The surface that this binder covers on the head-to-tail stopper of Stormageddonvirus is built mostly from β-strands, with acidic side chains lying beside a group of aromatic ones. The binder, a 74-residue miniprotein, lays its first helix across this surface and pairs its first strand with a strand of the target.

Target sequence: MYIRSCKGHRPPSLTEEIPMNDMMHRPEVSFPLRAIGKGEYEGTKVINGTKVVMNADKSMWAENTWSLHVWTVKADEDGYERYTLIHKSTEWSLKDCRMQAKMIATYEI

Starting binder: MDRQRRAMHRFLRAHEPFFNSPELIGRVVEDDPEENLTVSEWRVIDGEDRFLVTITLGNDAPVESALIEVEQLN

Co-folded model of the target and the binder:
Amino acid sequence: MYIRSCKGHRPPSLTEEIPMNDMMHRPEVSFPLRAIGKGEYEGTKVINGTKVVMNADKSMWAENTWSLHVWTVKADEDGYERYTLIHKSTEWSLKDCRMQAKMIATYEI
Amino acid sequence: MDRQRRAMHRFLRAHEPFFNSPELIGRVVEDDPEENLTVSEWRVIDGEDRFLVTITLGNDAPVESALIEVEQLN
Repeated sequence: MYIRSCKGHRPPSLTEEIPMNDMMHRPEVSFPLRAIGKGEYEGTKVINGTKVVMNADKSMWAENTWSLHVWTVKADEDGYERYTLIHKSTEWSLKDCRMQAKMIATYEI
Repeated sequence: MDRQRRAMHRFLRAHEPFFNSPELIGRVVEDDPEENLTVSEWRVIDGEDRFLVTITLGNDAPVESALIEVEQLN
């Protein structure tokens, strides 16, 4: 039994954007997200030679609404760091943010 | 740099409707250990628009206490 306005309702997952050619054969890559503040979670990991930062943040204004942001980081020798946003999504819960983080780390980096 | 980057991330999240595909370029501009002050400069580039965001941290304060100033370049 699902009630759309209830805490148990989940927005649809947008997993159709996973690259088709690598889905079946990649070993799972964990991407732990640690609390860095109230409703704020973050992880950092080097994946395939690329530094990746992910942030999972709880909405202050909507129930069952979290945001996941994924950045790649490239530094140059002049002390500049370039952060490029490669993924932004809305998730039901922190658990779904963690699941999506693992999918991105495994299939999209 | 992590505290300055986190302050910049909070800024971008708060202004998300105004940014589509931002890039962040940043560095520490001033680091004064005697005053426990770190000033960093971040540039947000979104298409042809450029914004300078200045982040000032003092006394190793938590990121939520950082001062963020915004100045549109050009």

All structures here are computed, as is every judgment of stronger, weaker or unchanged binding; nothing is measured. Each candidate makes replacements in the running best binder, initially the starting design.

The first candidate is p.His9Tyr + p.Leu12Ala + p.Leu24Gln. Binder His9 rests against target Asn55 and His69 and hydrogen-bonds to Asp57. Both leucines touch target Trp71, and Leu24 also meets target Tyr83 through side chain and backbone. Judged against the running best, the trio confers greatly diminished predicted binding. No reliable bound arrangement emerges. Stripping hydrophobic cover from Trp71 is a plausible cause, though the three effects cannot be separated.

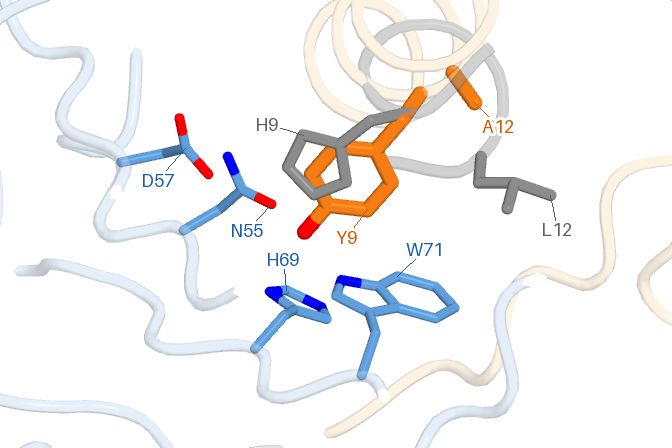
Replacements p.His9Tyr + p.Leu12Ala near target Asn55, Asp57, His69 and Trp71, with old side chains gray, new ones orange and target residues blue. Each close-up shows one of several predicted models, with close polar atoms joined by dashes; the text goes by what most predictions agree on, which may be fewer bonds.

With p.Arg10Phe, an aromatic ring replaces a helix arginine that forms a salt bridge with target Glu40. The result is likely a far poorer binder than the running best. Its placement becomes uncertain, perhaps because phenylalanine offers the glutamate no countercharge.

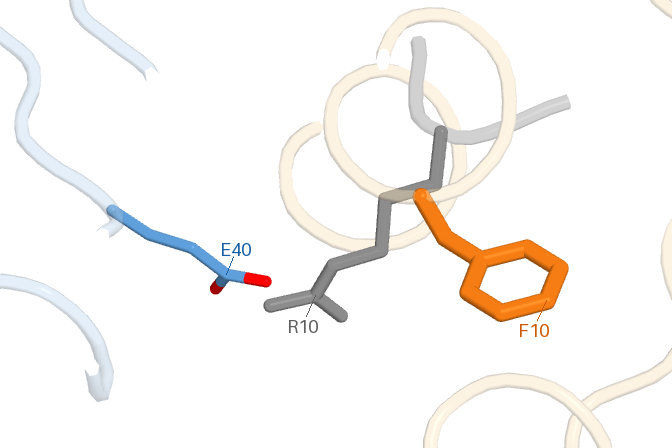
Replacement p.Arg10Phe beside target Glu40.

Next comes p.Arg5Tyr + p.Glu23Tyr + p.Leu24Ala. Binder Arg5 pairs with target Glu42 and touches Tyr83, binder Glu23 pairs with target Arg82, and binder Leu24 covers target Trp71 and Tyr83. This variant is predicted to bind much less tightly than the running best. It has no dependable docking, plausibly because salt bridges and hydrophobic bulk disappear together.

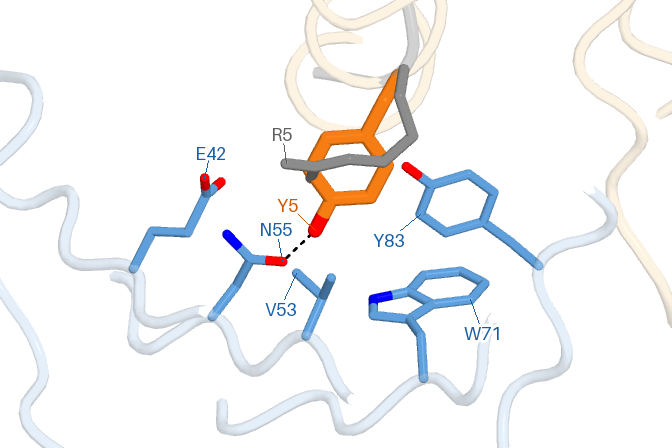
Replacement p.Arg5Tyr near target Glu42, Val53 and Tyr83.

Candidate p.Arg5Leu changes only that arginine, the partner of target Glu42 and Tyr83. It sharply weakens predicted binding, again leaving no trustworthy complex. Leucine can supply nonpolar contact, so the arginine's charge or reach is probably what matters.

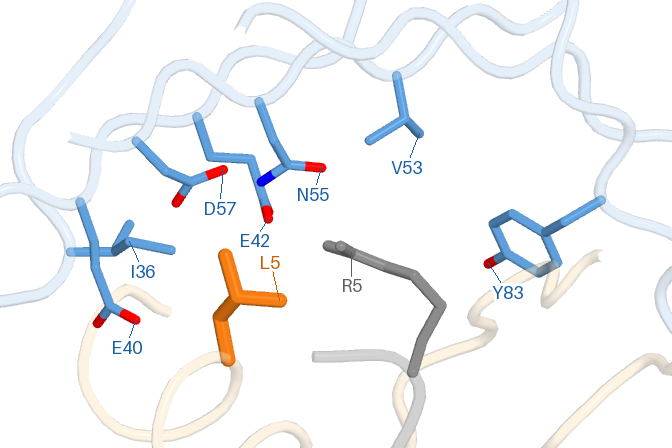
Replacement p.Arg5Leu, overlaid on the earlier design's pose, near target Glu42, Val53 and Tyr83.

In the binder's second strand, p.Ile45Lys alters a residue with no persistent target contact. Predicted affinity after this replacement is greatly improved, and Lys45 is carried forward. The lysine makes no persistent contact either, although binder Glu23 now also lies against target Arg82. These contacts do not explain so large a gain.

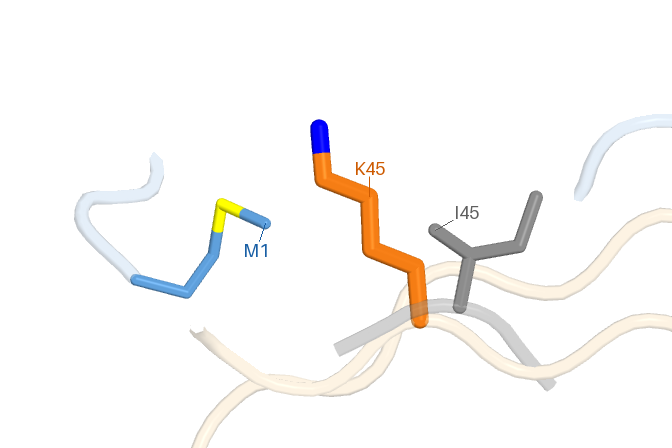
Replacement p.Ile45Lys with the target's Met1.

Candidate p.Met1Arg + p.His9Gln + p.Arg27Ser spans loop, helix and strand. Binder Met1 grazes target Glu81 and Tyr83, His9 meets target Asn55, Asp57 and His69, and Arg27 lies against target Tyr80 and hydrogen-bonds to it. Against the running best, the combination confers much weaker modelled binding. Arg1 finds no lasting partner, Gln9 only brushes the target, and Ser27 touches Tyr80 without the hydrogen bond. Binder Arg13 also loses its bond to the backbone of target Lys58. The lost polar contacts probably add up.

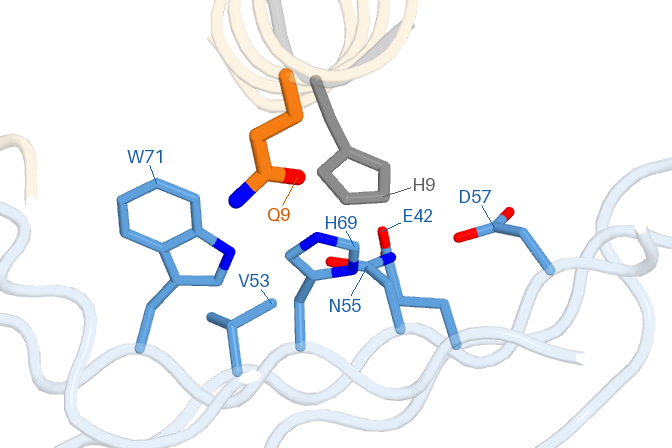
Replacement p.His9Gln among target Glu42, Asn55, Asp57 and His69.

On its own, p.Met1Tyr puts a ring where methionine skims target Glu81 and Tyr83. This is likely a much poorer binder than the running best. The tyrosine does settle against Glu81, so the contacts leave the loss unexplained.

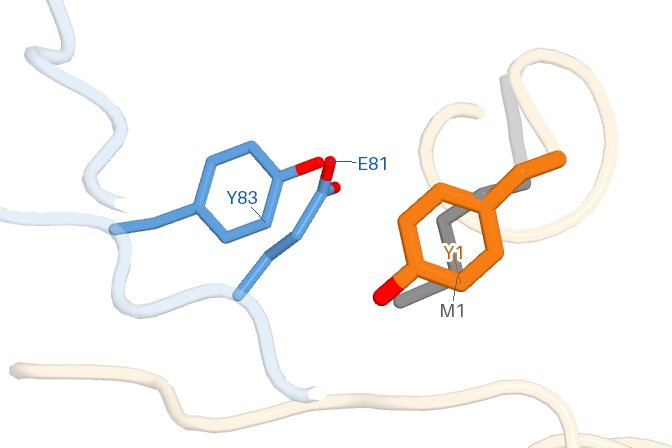
Replacement p.Met1Tyr beside target Glu81 and Tyr83.

Candidate p.Val63Leu enlarges a loop residue that has no regular contact with the target. The variant is expected to bind about as tightly as the running best, which keeps Val63. Leucine also stays clear of the target, presumably why little changes.

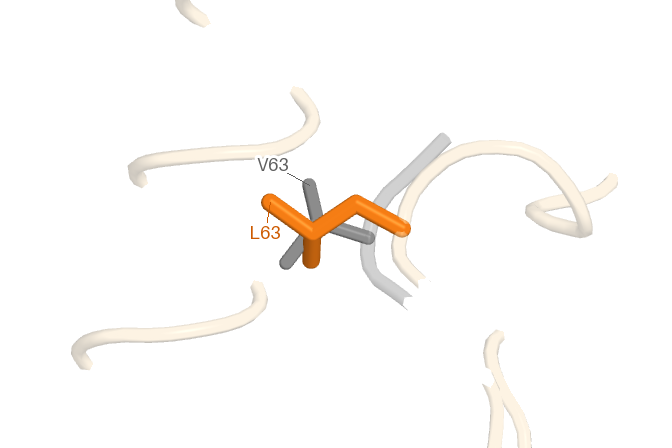
Replacement p.Val63Leu, with no target residue close enough to draw.

In p.Leu12Ile + p.Glu23Thr + p.Leu24Ile, β-branched residues replace both leucines on target Trp71 and the glutamate paired with target Arg82. Together they greatly weaken predicted binding. Ile24 preserves its predecessor's contacts, but Ile12 scarcely reaches Trp71, and Thr23 only grazes Arg82, without a salt bridge. Suspicion therefore falls on positions 12 and 23, though neither is tested alone.

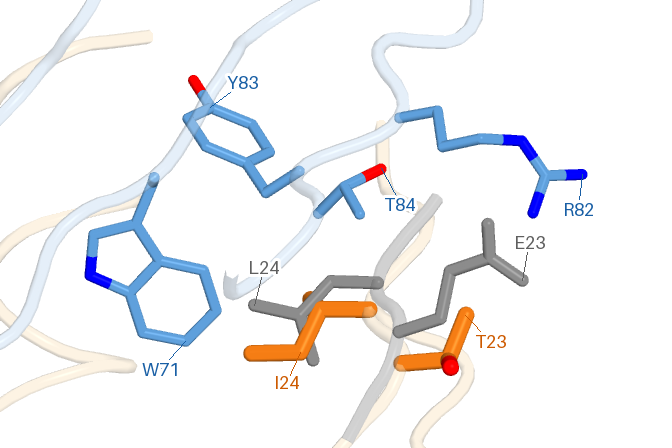
Replacements p.Glu23Thr + p.Leu24Ile near target Trp71, Arg82, Tyr83 and Thr84.

Candidate p.His9Arg puts a long, positive side chain where histidine meets target Asn55, Asp57 and His69. Computed affinity afterward is reduced. Arg9 forms salt bridges with target Glu42 and Asp57, and some contacts appear elsewhere, but binder Arg6 loses its bridge to Glu42, and binder Glu16 its bridge to target Lys88. The new arginine may be competing for an acid that already has partners.

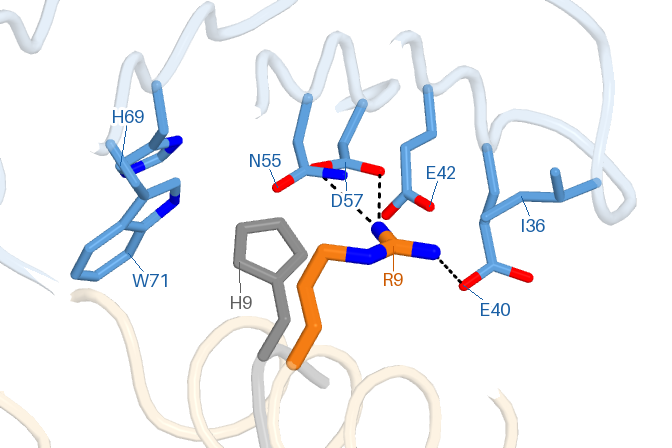
Replacement p.His9Arg among target Glu42, Asn55, Asp57 and His69.

With p.Ile25Lys, a charge enters a strand position that rests on target Tyr80 and Arg82. Judged against the running best, it confers greatly diminished predicted binding. Lys25 holds no stable contact and the binder shifts, losing salt bridges to target Asp57 and Lys88 and bringing its Arg5 near target Lys51, a like charge. Lost packing and repulsion from Arg82 could both contribute.

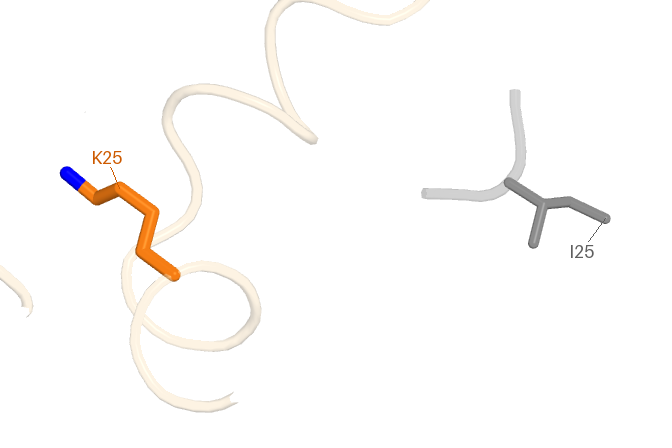
Replacement p.Ile25Lys, with the old binder overlaid on the new pose and no target residue close enough to draw.

Candidate p.Leu24Ile + p.Ile25Tyr + p.Arg27Lys reworks the same strand, where Leu24 touches target Trp71 and Tyr83, Ile25 touches target Tyr80 and Arg82, and Arg27 bonds to Tyr80. It is likely a better binder than the running best, and all three replacements are carried forward. Ile24 keeps the old contacts, Tyr25 additionally reaches target Asp76, and Lys27 lies along target Asp78, Gly79 and Tyr80, hydrogen-bonding to the Asp78 backbone. Binder Glu41 gains a bond to Tyr80, while binder Glu23 loses its salt bridge. Broader coverage may outweigh that loss, but no single replacement can take the credit.

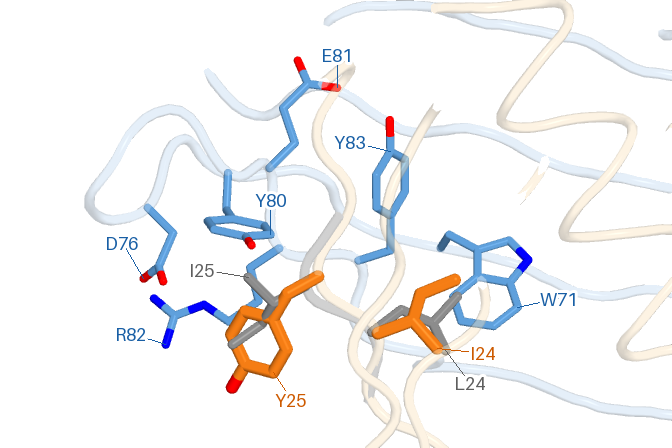
Replacements p.Leu24Ile + p.Ile25Tyr near target Trp71, Asp76, Tyr80, Arg82 and Tyr83.

Next, p.Gly26Ile adds a side chain where the binder's backbone hydrogen-bonds to that of target Glu81. Taken alone, it is predicted to make binding far looser than in the running best. The bond survives, so the contacts offer no explanation; a branched side chain may simply fit poorly here.

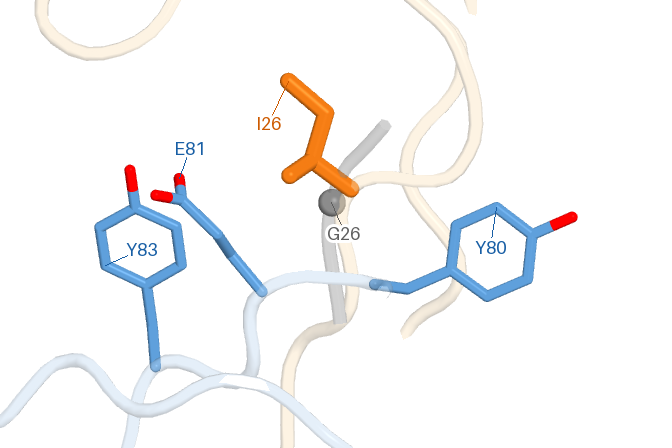
Replacement p.Gly26Ile near target Tyr80, Glu81 and Tyr83.

Candidate p.Glu16Asp shortens a loop residue that leans on target Lys88 and forms a salt bridge with it. This improves predicted binding and is carried forward. Asp16 keeps the bridge, binder Pro22 gains a backbone hydrogen bond with target Leu85, and binder Glu23 reaches target Thr84, although binder Glu41 releases target Tyr80. The shorter side chain may let the loop settle and extend the strand pairing.

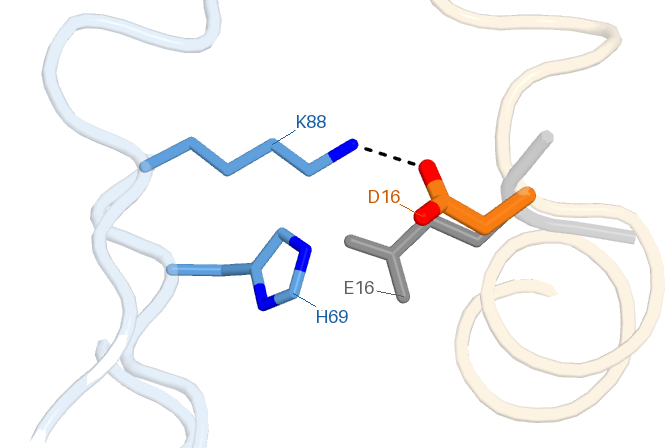
Replacement p.Glu16Asp with target His69 and Lys88.

Back on the helix, p.Arg13Tyr removes an arginine that touches target Asp57 and pairs with its charge. Modelled affinity after the replacement is reduced. Tyr13 lies against target Asp57, Ser67 and His69, and hydrogen bonds appear elsewhere, but the salt bridge and the backbone bond to target Leu85 are gone. The added contact apparently cannot repay those losses.

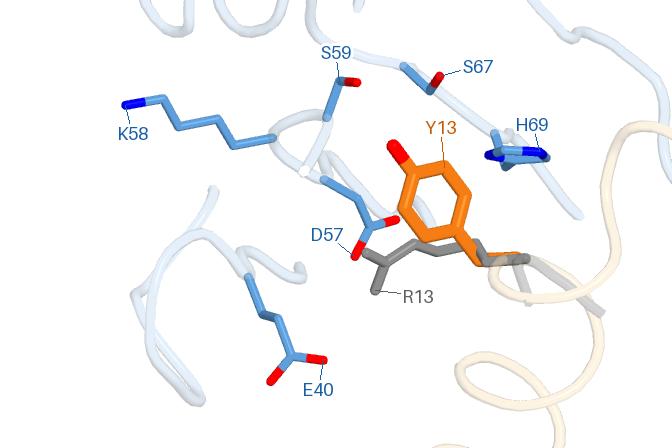
Replacement p.Arg13Tyr near target Asp57, Ser67 and His69.

Replacement p.Gly26Ile returns, now alongside Asp16, with the glycine still bonded to the backbone of target Glu81. Compared with the running best, it confers much diminished computed binding. This time the bond is lost, and Ile26 touches target Tyr83 while binder Ile24 loses its packing there. Binder Glu23 also leaves target Arg82 and Thr84. Both attempts are consistent with too little room for isoleucine.

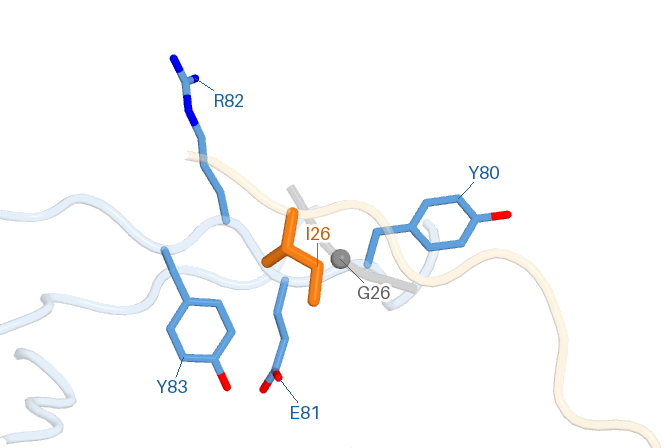
Replacement p.Gly26Ile near target Tyr80, Glu81, Arg82 and Tyr83.

Candidate p.Arg6Glu reverses the charge of a helix residue that touches target Ile36 and bridges to target Glu42. It is likely a far poorer binder than the running best. Glu6 still touches Ile36, but the bridge vanishes, as do contacts with target His69, Thr84 and Leu85. Repulsion from the acidic patch probably unsettles the wider interface.

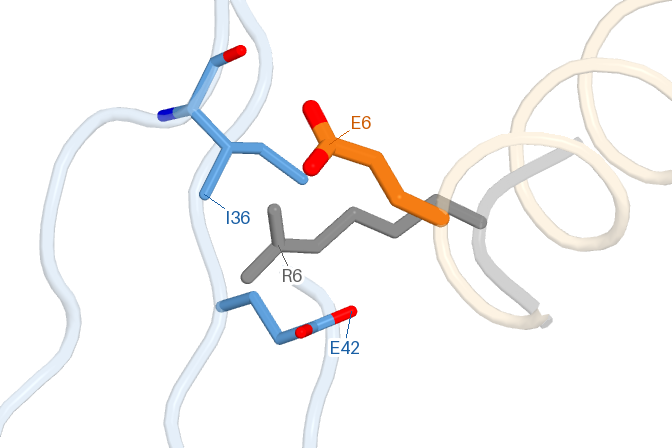
Replacement p.Arg6Glu beside target Ile36 and Glu42.

The best design overall carries p.Glu16Asp + p.Leu24Ile + p.Ile25Tyr + p.Arg27Lys + p.Ile45Lys and is predicted to bind far better than the start.

Its sequence: MDRQRRAMHRFLRAHDPFFNSPEIYGKVVEDDPEENLTVSEWRVKDGEDRFLVTITLGNDAPVESALIEVEQLN

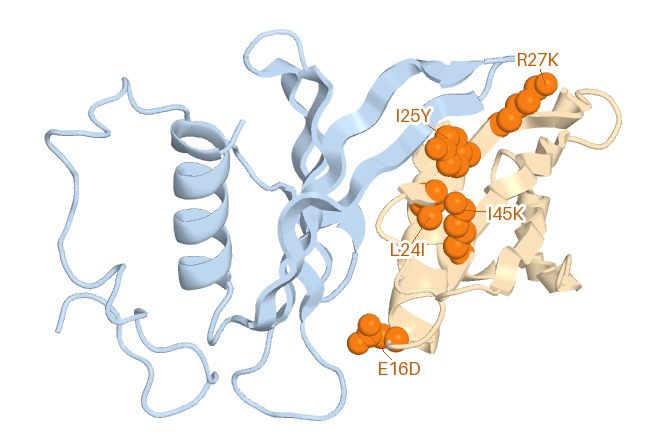
The final complex, with the target pale blue, the binder pale orange and side chains that differ from the start as orange spheres.

The predictions favor a positively charged helix facing the target's acids: binder Arg5 and Arg6 for target Glu42, Arg10 for target Glu40, and Arg13 for target Asp57. Among them, histidine is preferred at binder position 9, where another arginine seems to compete with its neighbors. Target Trp71 and Tyr83 appear to want hydrophobic cover, supplied by binder Leu12 and by leucine or isoleucine at 24.

Along the binder's strand and adjoining loop, the predictions favor backbone pairing at positions 22, 24 and 26, with glycine at 26, and Tyr25 and Lys27 as a set with Ile24. They also favor a short acid at 16 for target Lys88 and, for unclear reasons, lysine at 45. They argue against neutralizing or reversing the helix's interface arginines, and against tyrosine at 1, lysine at 25 and a bulky branch at 26.